# Changing a nanobody against a DEK-C domain-containing protein

The target is a DEK-C domain-containing protein from the plant order Sapindales, and the sequence used here may be just one domain of it. The site is mostly helical, mixing glutamates and lysines with hydrophobic side chains, and includes a short loop.

Target sequence: MEVEIDKKTKREIKKTVKKILKGCSLNTMTEKSVREKASAELDLDIDLNDASYKAIVSECVEEFLVKAKAESEEKRAQLQRPTTT

Starting binder, a 120-residue nanobody: EVQLVESGGGLVQAGGSLRLSCAASGFPSDRILSYWYRQAPGKEREWVAAIDRESFAVYADSVKGRFTISRDNSKNTVYLQMNSLKPEDTAVYYCNVLEIRNIFDLLEYWGQGTQVTVSS

Predicted structure:
């Protein structure tokens, strides 16, 4: 039987994962470590390797990476804007 | 081997529309982030839009409301619908893909580019 993660729990997982990723300054974090920290913070009763849980966390990581690169690119573009002075 | 092939560029008048395609093949996994970049003559490469595999999309401020990035998982293809085109959109547009091996272990791929020219 597949574990069903309800919308409220999914939202809390996403919120917690974003917090974890924003707070990390080291390049040693893995997705497994993110799942471990989020599970501990939320006291989840879900297998760390549960497919639904992994998918939620993976989606959050992908979204975080897309946003982080977008923010970096916008900063780079602003520094290179010599027109409009 | 991984291949990214852009298509759909061309010459269009200001106010017109074009749809670019990026066909991807040979990727070892489905954990990819897809991007469009552009480079106008004499300028540095500029990020345009990005999309993840769940279709979460982000855009540069200069194209918001005019461009839409989308994907078709069945064709392993990413699209950029460009509306209300302006002469300043003239550039070579590049497909860029990051393969996620870990949060901070990304492998980068680039297409060869497709020319978009917007005449006034």
């Amino acid at each position: 039987m597949e574990v069903e993660i309800d919308k409220k729990t999914k939202r809390e997982i996403k919120k917690t994962v974003k917090k974890i990723l924003k707070g990390c300054s080291l390049n040693t974090m893995t997705e497994k470590s993110v799942r471990e920290k989020a599970s501990a913070e939320l006291d989840l009763d879900i297998d760390l390797n549960d497919a639904s849980y992994k998918a939620i966390v993976s989606e959050c990581v992908e979204e975080f990476l897309v946003k982080a690169k977008a923010e970096s690119e916008e900063k780079r573009a602003q520094l290179q804007r010599p027109t409009t002075t | 081997e991984v291949q990214l092939v852009e298509s759909g560029g061309g010459l269009v008048q200001a106010g017109g529309s074009l749809r670019l395609s990026c066909a991807a093949s040979g990727f070892p996994s489905d954990r990819i982030l897809s991007y469009w970049y552009r480079q106008a003559p004499g300028k540095e490469r500029e990020w345009v839009a990005a999309i993840d595999r769940e279709s979460f999309a982000v855009y540069a401020d200069s194209v918001k409301g005019r461009f839409t990035i989308s994907r078709d998982n069945s064709k392993n293809t990413v699209y950029l619908q460009m509306n209300s085109l302006k002469p300043e959109d003239t550039a070579v547009y590049y497909c860029n893909v990051l393969e996620i091996r870990n949060i901070f272990d990304l492998l980068e791929y680039w297409g060869q580019g497709t020319q978009v020219t917007v005449s006034s």

The nanobody meets a helical stretch carrying target E62, L65, V66, K69 and E73, while its CDR3 loop reaches target M29 and T30. Residues are numbered sequentially along each chain, not by an antibody scheme. All structures and binding outcomes here are computed by a model rather than measured. Each design is made from the running best and compared with it.

1. Is it true that N102→D would leave binding unaffected? Prediction: No, binding would rise. In CDR3, N102 rests against target T30. Aspartate keeps that contact and adds a hydrogen bond to the backbone of target E31, while binder R31 gains one to the backbone of target S58. These bonds plausibly outweigh the cost of placing a negative charge near E31. The change is carried forward.

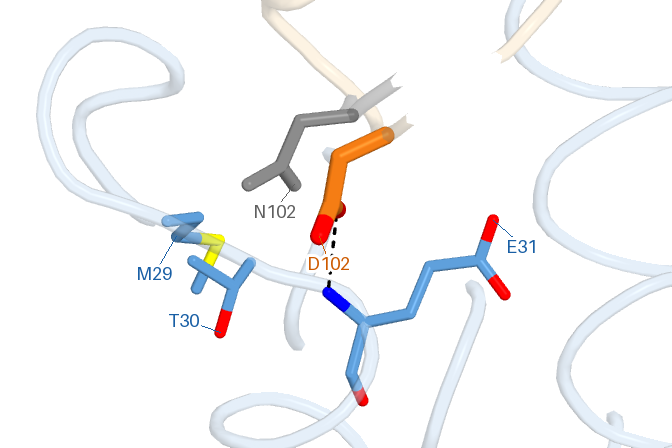
N102→D beside target M29, T30 and E31, with the old side chain gray, the new one orange and target residues blue. In every panel, a dashed line is a polar contact in that particular model; some don't hold up in repeat predictions, and the text doesn't count them.

2. Suppose someone swaps in F56→T. Would that be an upgrade? Prediction: No, more of a wash. The CDR2 phenylalanine lies against target E63, V66 and K67, whereas the smaller threonine only grazes E63 and K67. Framework bonds to target R76 also disappear. The contacts do not explain why these losses cost so little. The running best keeps F56.

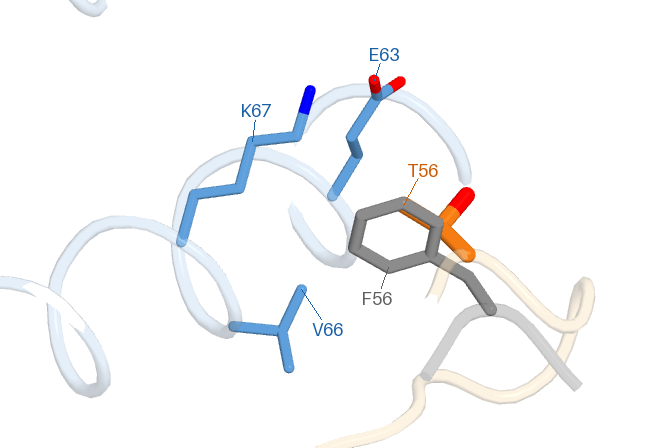
F56→T with target E63, V66 and K67.

3. Would F104→W compromise the binder's hold? Prediction: Unlikely; the hold probably stays the same. F104 in CDR3 sits against target L26 and N27. Tryptophan keeps both, reaches target M29 and hydrogen-bonds to the L26 backbone. The larger ring's extra contacts bring no clear benefit, and the change is set aside.

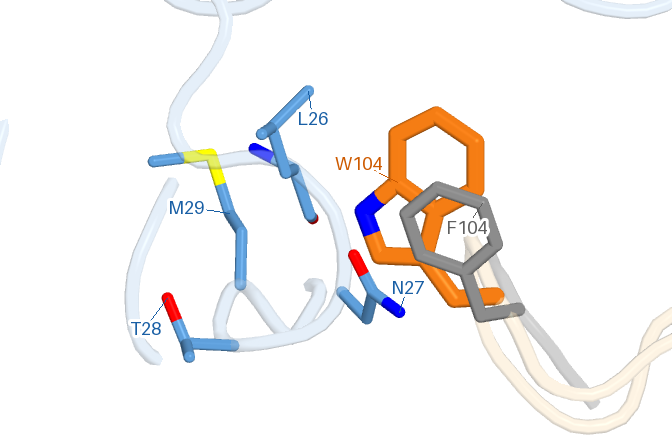
F104→W with target L26, N27, T28 and M29.

4. How does L33→P affect recognition of the target? Prediction: Recognition suffers badly. L33 in CDR1 nestles against target E62 and L65, and with proline the model finds no reliable docking arrangement. Proline restricts the backbone and removes its amide hydrogen, so a distorted CDR1 is a possible cause. The running best is unchanged.

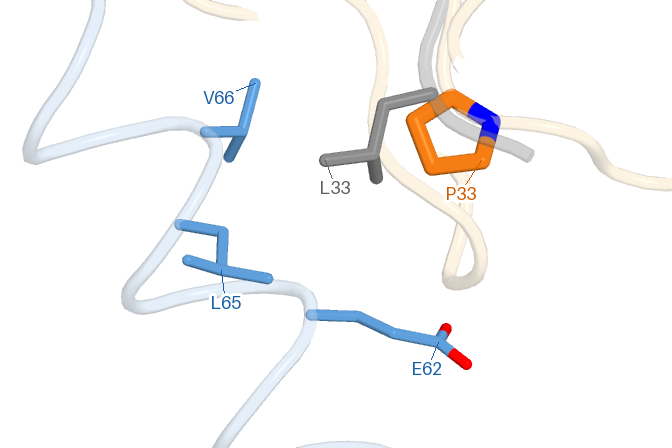
L33→P laid onto the earlier design's pose, with target E62, L65 and V66.

5. Does A50→S strengthen or weaken binding? Prediction: Neither; binding stays about the same. Alanine and serine at this CDR2 position both just brush target V66. The added hydroxyl finds no hydrogen-bonding partner on the target, which may be why it matters little. The binder keeps A50.

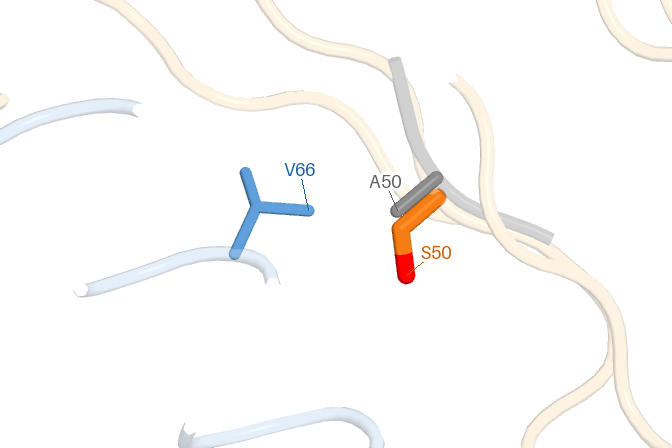
A50→S beside target V66.

6. Is it true that I51→N/F56→L/F104→W would leave binding unaffected? Prediction: Yes, essentially unaffected. Binder position 51, in CDR2, stays at the fringe of target V66. Leucine covers target E63, V66 and K67 as phenylalanine does, suggesting that a ring is unnecessary there. Tryptophan shifts the CDR3 contact from target L26 and N27 to N27 and M29, and binder Y37 loses its hydrogen bond to target K69. None of these changes is kept.

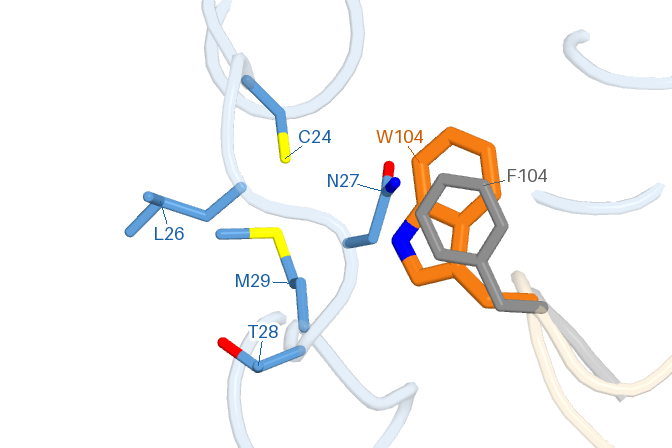
F104→W with target C24, L26, N27, T28 and M29.

7. Suppose someone swaps in R31→L/I51→R/I103→R. Would that be an upgrade? Prediction: No, a large downgrade. Leucine in CDR1 gives up R31's salt bridges to target E31 and E62. In CDR3, I103 fits against target M29, T30, E31 and V61, but arginine retains only T30. Binder D102 loses its grip as F104 moves onto target T30, E31 and V34, while binder position 51 remains peripheral. Lost charge pairing and a displaced CDR3 are both plausible causes, though neither is isolated. The design is dropped.

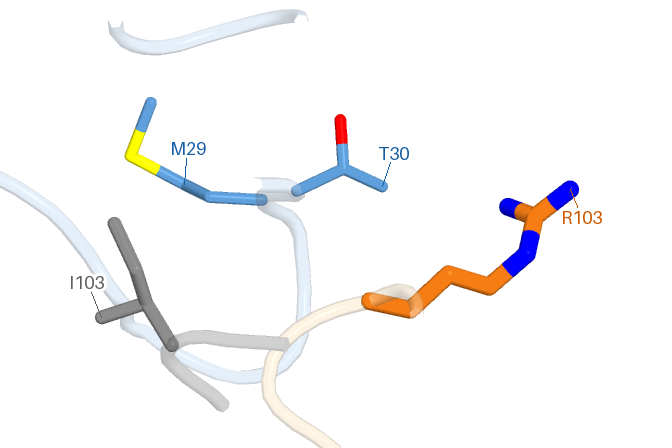
I103→R with target M29 and T30, the old binder laid onto the new pose.

8. Would F104→N compromise the binder's hold? Prediction: Unlikely; the hold would probably tighten. Where phenylalanine leans on target L26 and N27, asparagine lies against N27 and M29 and hydrogen-bonds to the M29 backbone through both its side chain and its own backbone. Binder I103 picks up target L26, although binder Y37 loses its hydrogen bond to target K69. The target loop's exposed backbone seems to suit a small polar partner better than a bulky ring. F104→N joins N102→D in the running best.

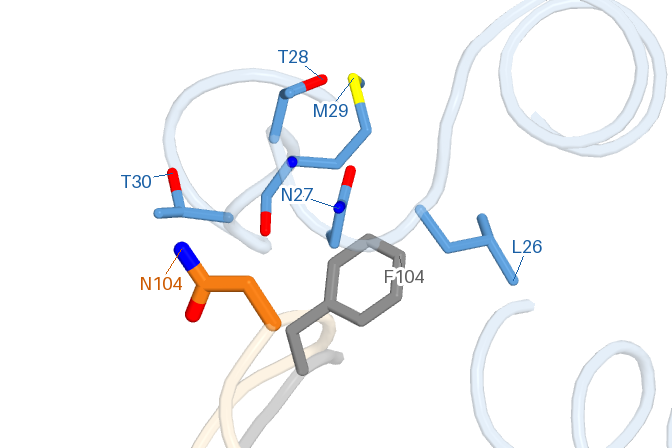
F104→N with target L26, N27, T28, M29 and T30.

9. What does D52→S do to recognition? Prediction: Recognition looks essentially the same. D52 in CDR2 sits near target E62, another negative charge. Serine removes that pairing but only skims target V66, and binder Y35 loses its contact with V66. Any repulsion may be mild, or its relief offset. The binder keeps D52.

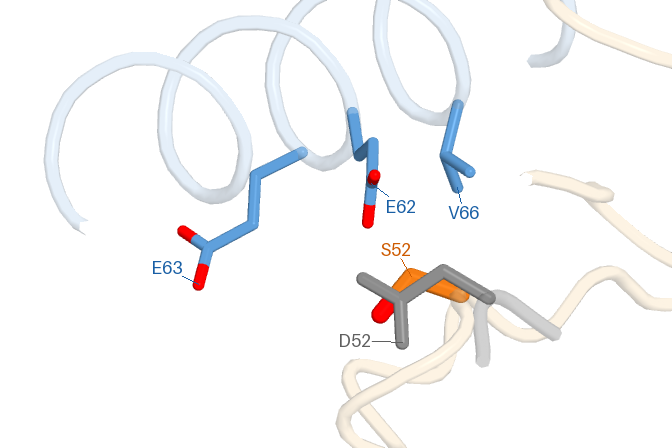
D52→S with target E62, E63 and V66.

10. Does L98→D strengthen or weaken binding? Prediction: It weakens binding greatly. L98 in CDR3 makes only glancing contact with target K69. An aspartate could in principle pair with that lysine, yet the model cannot place this variant with confidence. The old contact does not explain so large a loss, though a charge in greasy surroundings might. The running best stands.

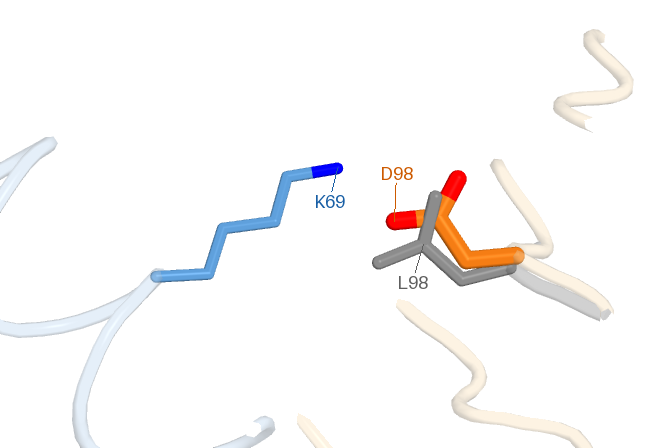
L98→D laid onto the earlier design's pose, beside target K69.

11. Is it true that A50→E/R53→Y/F56→E would leave binding unaffected? Prediction: No, binding would drop sharply. In the running best, R53 forms a salt bridge with target E62, F56 covers target E63, V66 and K67, and A50 lies near V66. The variant yields no dependable complex. Removing a positive charge from CDR2 and adding two negative ones probably suits this acidic stretch poorly, but no single change can be blamed here. All are discarded.

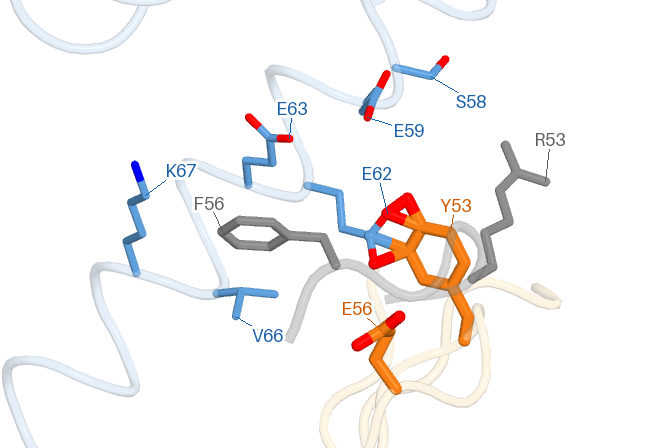
R53→Y/F56→E with target S58, E59, E62, E63, V66 and K67.

12. Suppose someone swaps in R53→Y alone. Would that be an upgrade? Prediction: No, a large downgrade. Arginine both presses against target E62 and pairs with its charge, while neutral tyrosine hardly reaches it. Farther away, binder N104 loses its packing and backbone-to-backbone bond with target M29, although binder Y37 regains its bond to target K69. The salt bridge appears to help seat the whole binder, and R53 stays.

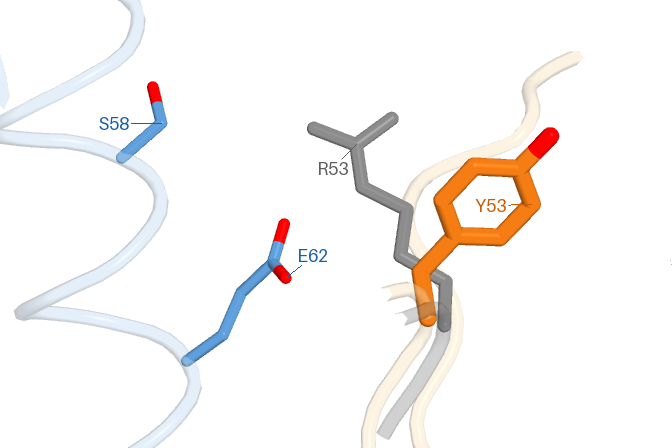
R53→Y with target S58 and E62.

13. Would N96→Y compromise the binder's hold? Prediction: Unlikely; the hold probably stays the same. N96 in CDR3 hydrogen-bonds to target K69. Tyrosine lies against the lysine instead, and binder E108 loses its salt bridge to it. The new packing may roughly repay the lost polar contacts. The change is not kept.

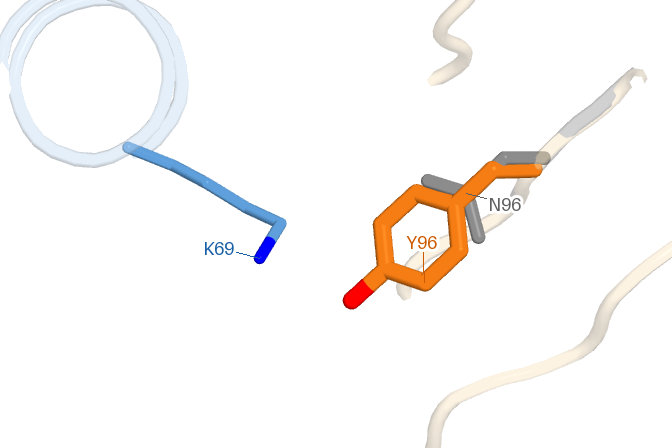
N96→Y beside target K69.

14. How does R31→Y/Y35→L/E108→Q affect recognition? Prediction: Recognition suffers severely. The changes remove the charges behind R31's salt bridges to target E31 and E62 and E108's bridge from CDR3 to target K69. They also replace the CDR1 ring that rests on target V66 and K69. No convincing bound arrangement emerges. Lost charge pairing is a reasonable guess, but the effects cannot be separated. The running best stands.

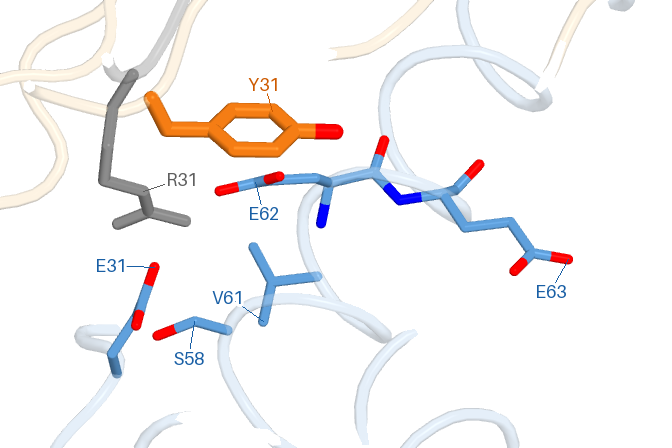
R31→Y laid onto the earlier design's pose, with target E31, S58, V61, E62 and E63.

15. Does P28→T strengthen or weaken binding? Prediction: Neither; binding stays about the same. Neither residue at this CDR1 position makes lasting contact with the target, which probably accounts for the tolerance. Binder D52 is no longer close to target E62, with no evident benefit. The binder keeps P28.

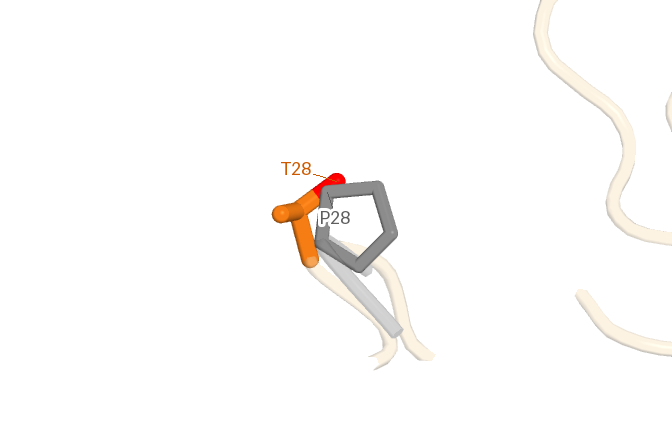
P28→T, with no target residue close enough to draw.

16. Is it true that R31→K would leave binding unaffected? Prediction: Yes, essentially unaffected. Arginine bridges to both target E31 and E62, whereas lysine pairs only with E31. A positive charge reaching E31 may be enough here, perhaps because binder R53 already serves E62. The running best keeps its arginine.

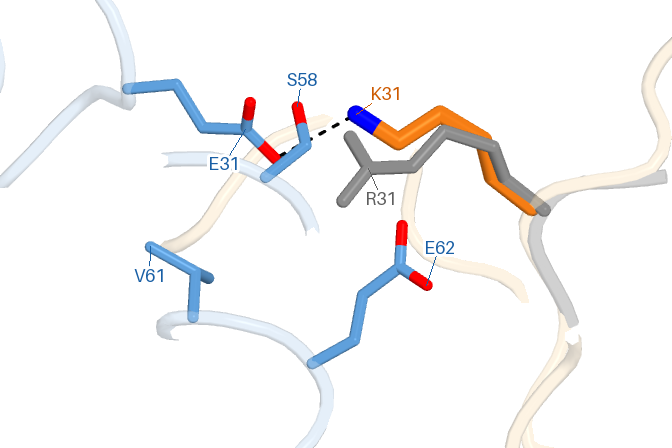
R31→K with target E31, S58, V61 and E62.

17. Suppose someone swaps in L33→N/L98→D/L107→R. Would that be an upgrade? Prediction: Yes, an upgrade. L33 lies against target E62, L65 and V66; asparagine keeps V66 and hydrogen-bonds to the E62 backbone. D98 turns a marginal contact with target K69 into a salt bridge. CDR3 position 107 has no stable target contact before or after, and binder N104 loses its backbone-to-backbone bond with target M29. Since L98→D alone fares so poorly in design 10, its effect evidently depends on its companions. N33 might provide more polar surroundings, or R107 might balance the charge, but neither is tested alone. All three changes are kept.

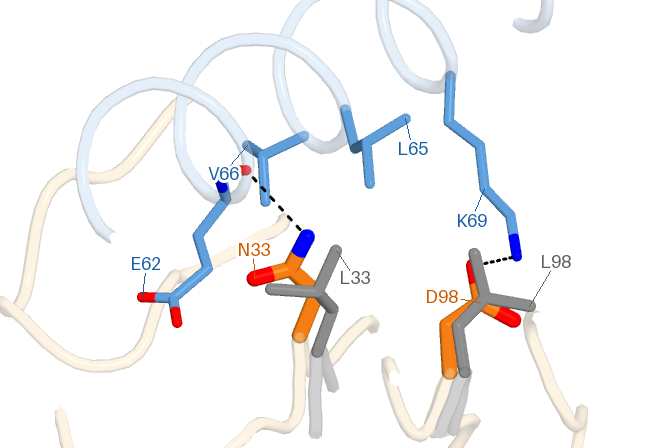
L33→N/L98→D with target E62, L65, V66 and K69.

Design 17 is the overall best, carrying L33→N/L98→D/N102→D/F104→N/L107→R. Its predicted binding is far better than the starting nanobody's, and its interface is modelled with confidence.

Final sequence: EVQLVESGGGLVQAGGSLRLSCAASGFPSDRINSYWYRQAPGKEREWVAAIDRESFAVYADSVKGRFTISRDNSKNTVYLQMNSLKPEDTAVYYCNVDEIRDINDLREYWGQGTQVTVSS

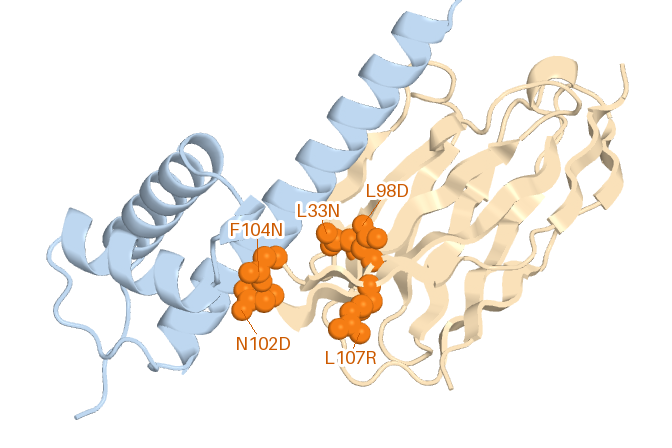
The whole final complex, with the target pale blue, the binder pale orange and side chains that differ from the start as orange spheres.

The predictions favor a binder that answers the target's charges locally. Target E31 and E62 call for positive partners: arginine at binder position 53, and arginine or lysine at 31. Target K69 is met by binder Y35, N96, D98 and E108, with D98 favored only in the company of N33 and R107. Along the target loop, the predictions favor small polar side chains that bond to the backbone, namely D102 and N104, on either side of hydrophobic I103. Binder Y37, W47 and I100 also line the interface, though no design changes them.

Binder positions 28, 50, 52, 56 and 96 each tolerate a substitution without predicted gain. The predictions argue against proline at 33, tyrosine at 53, aspartate at 98 on its own, and combinations that strip away the positive charges facing the target's glutamates.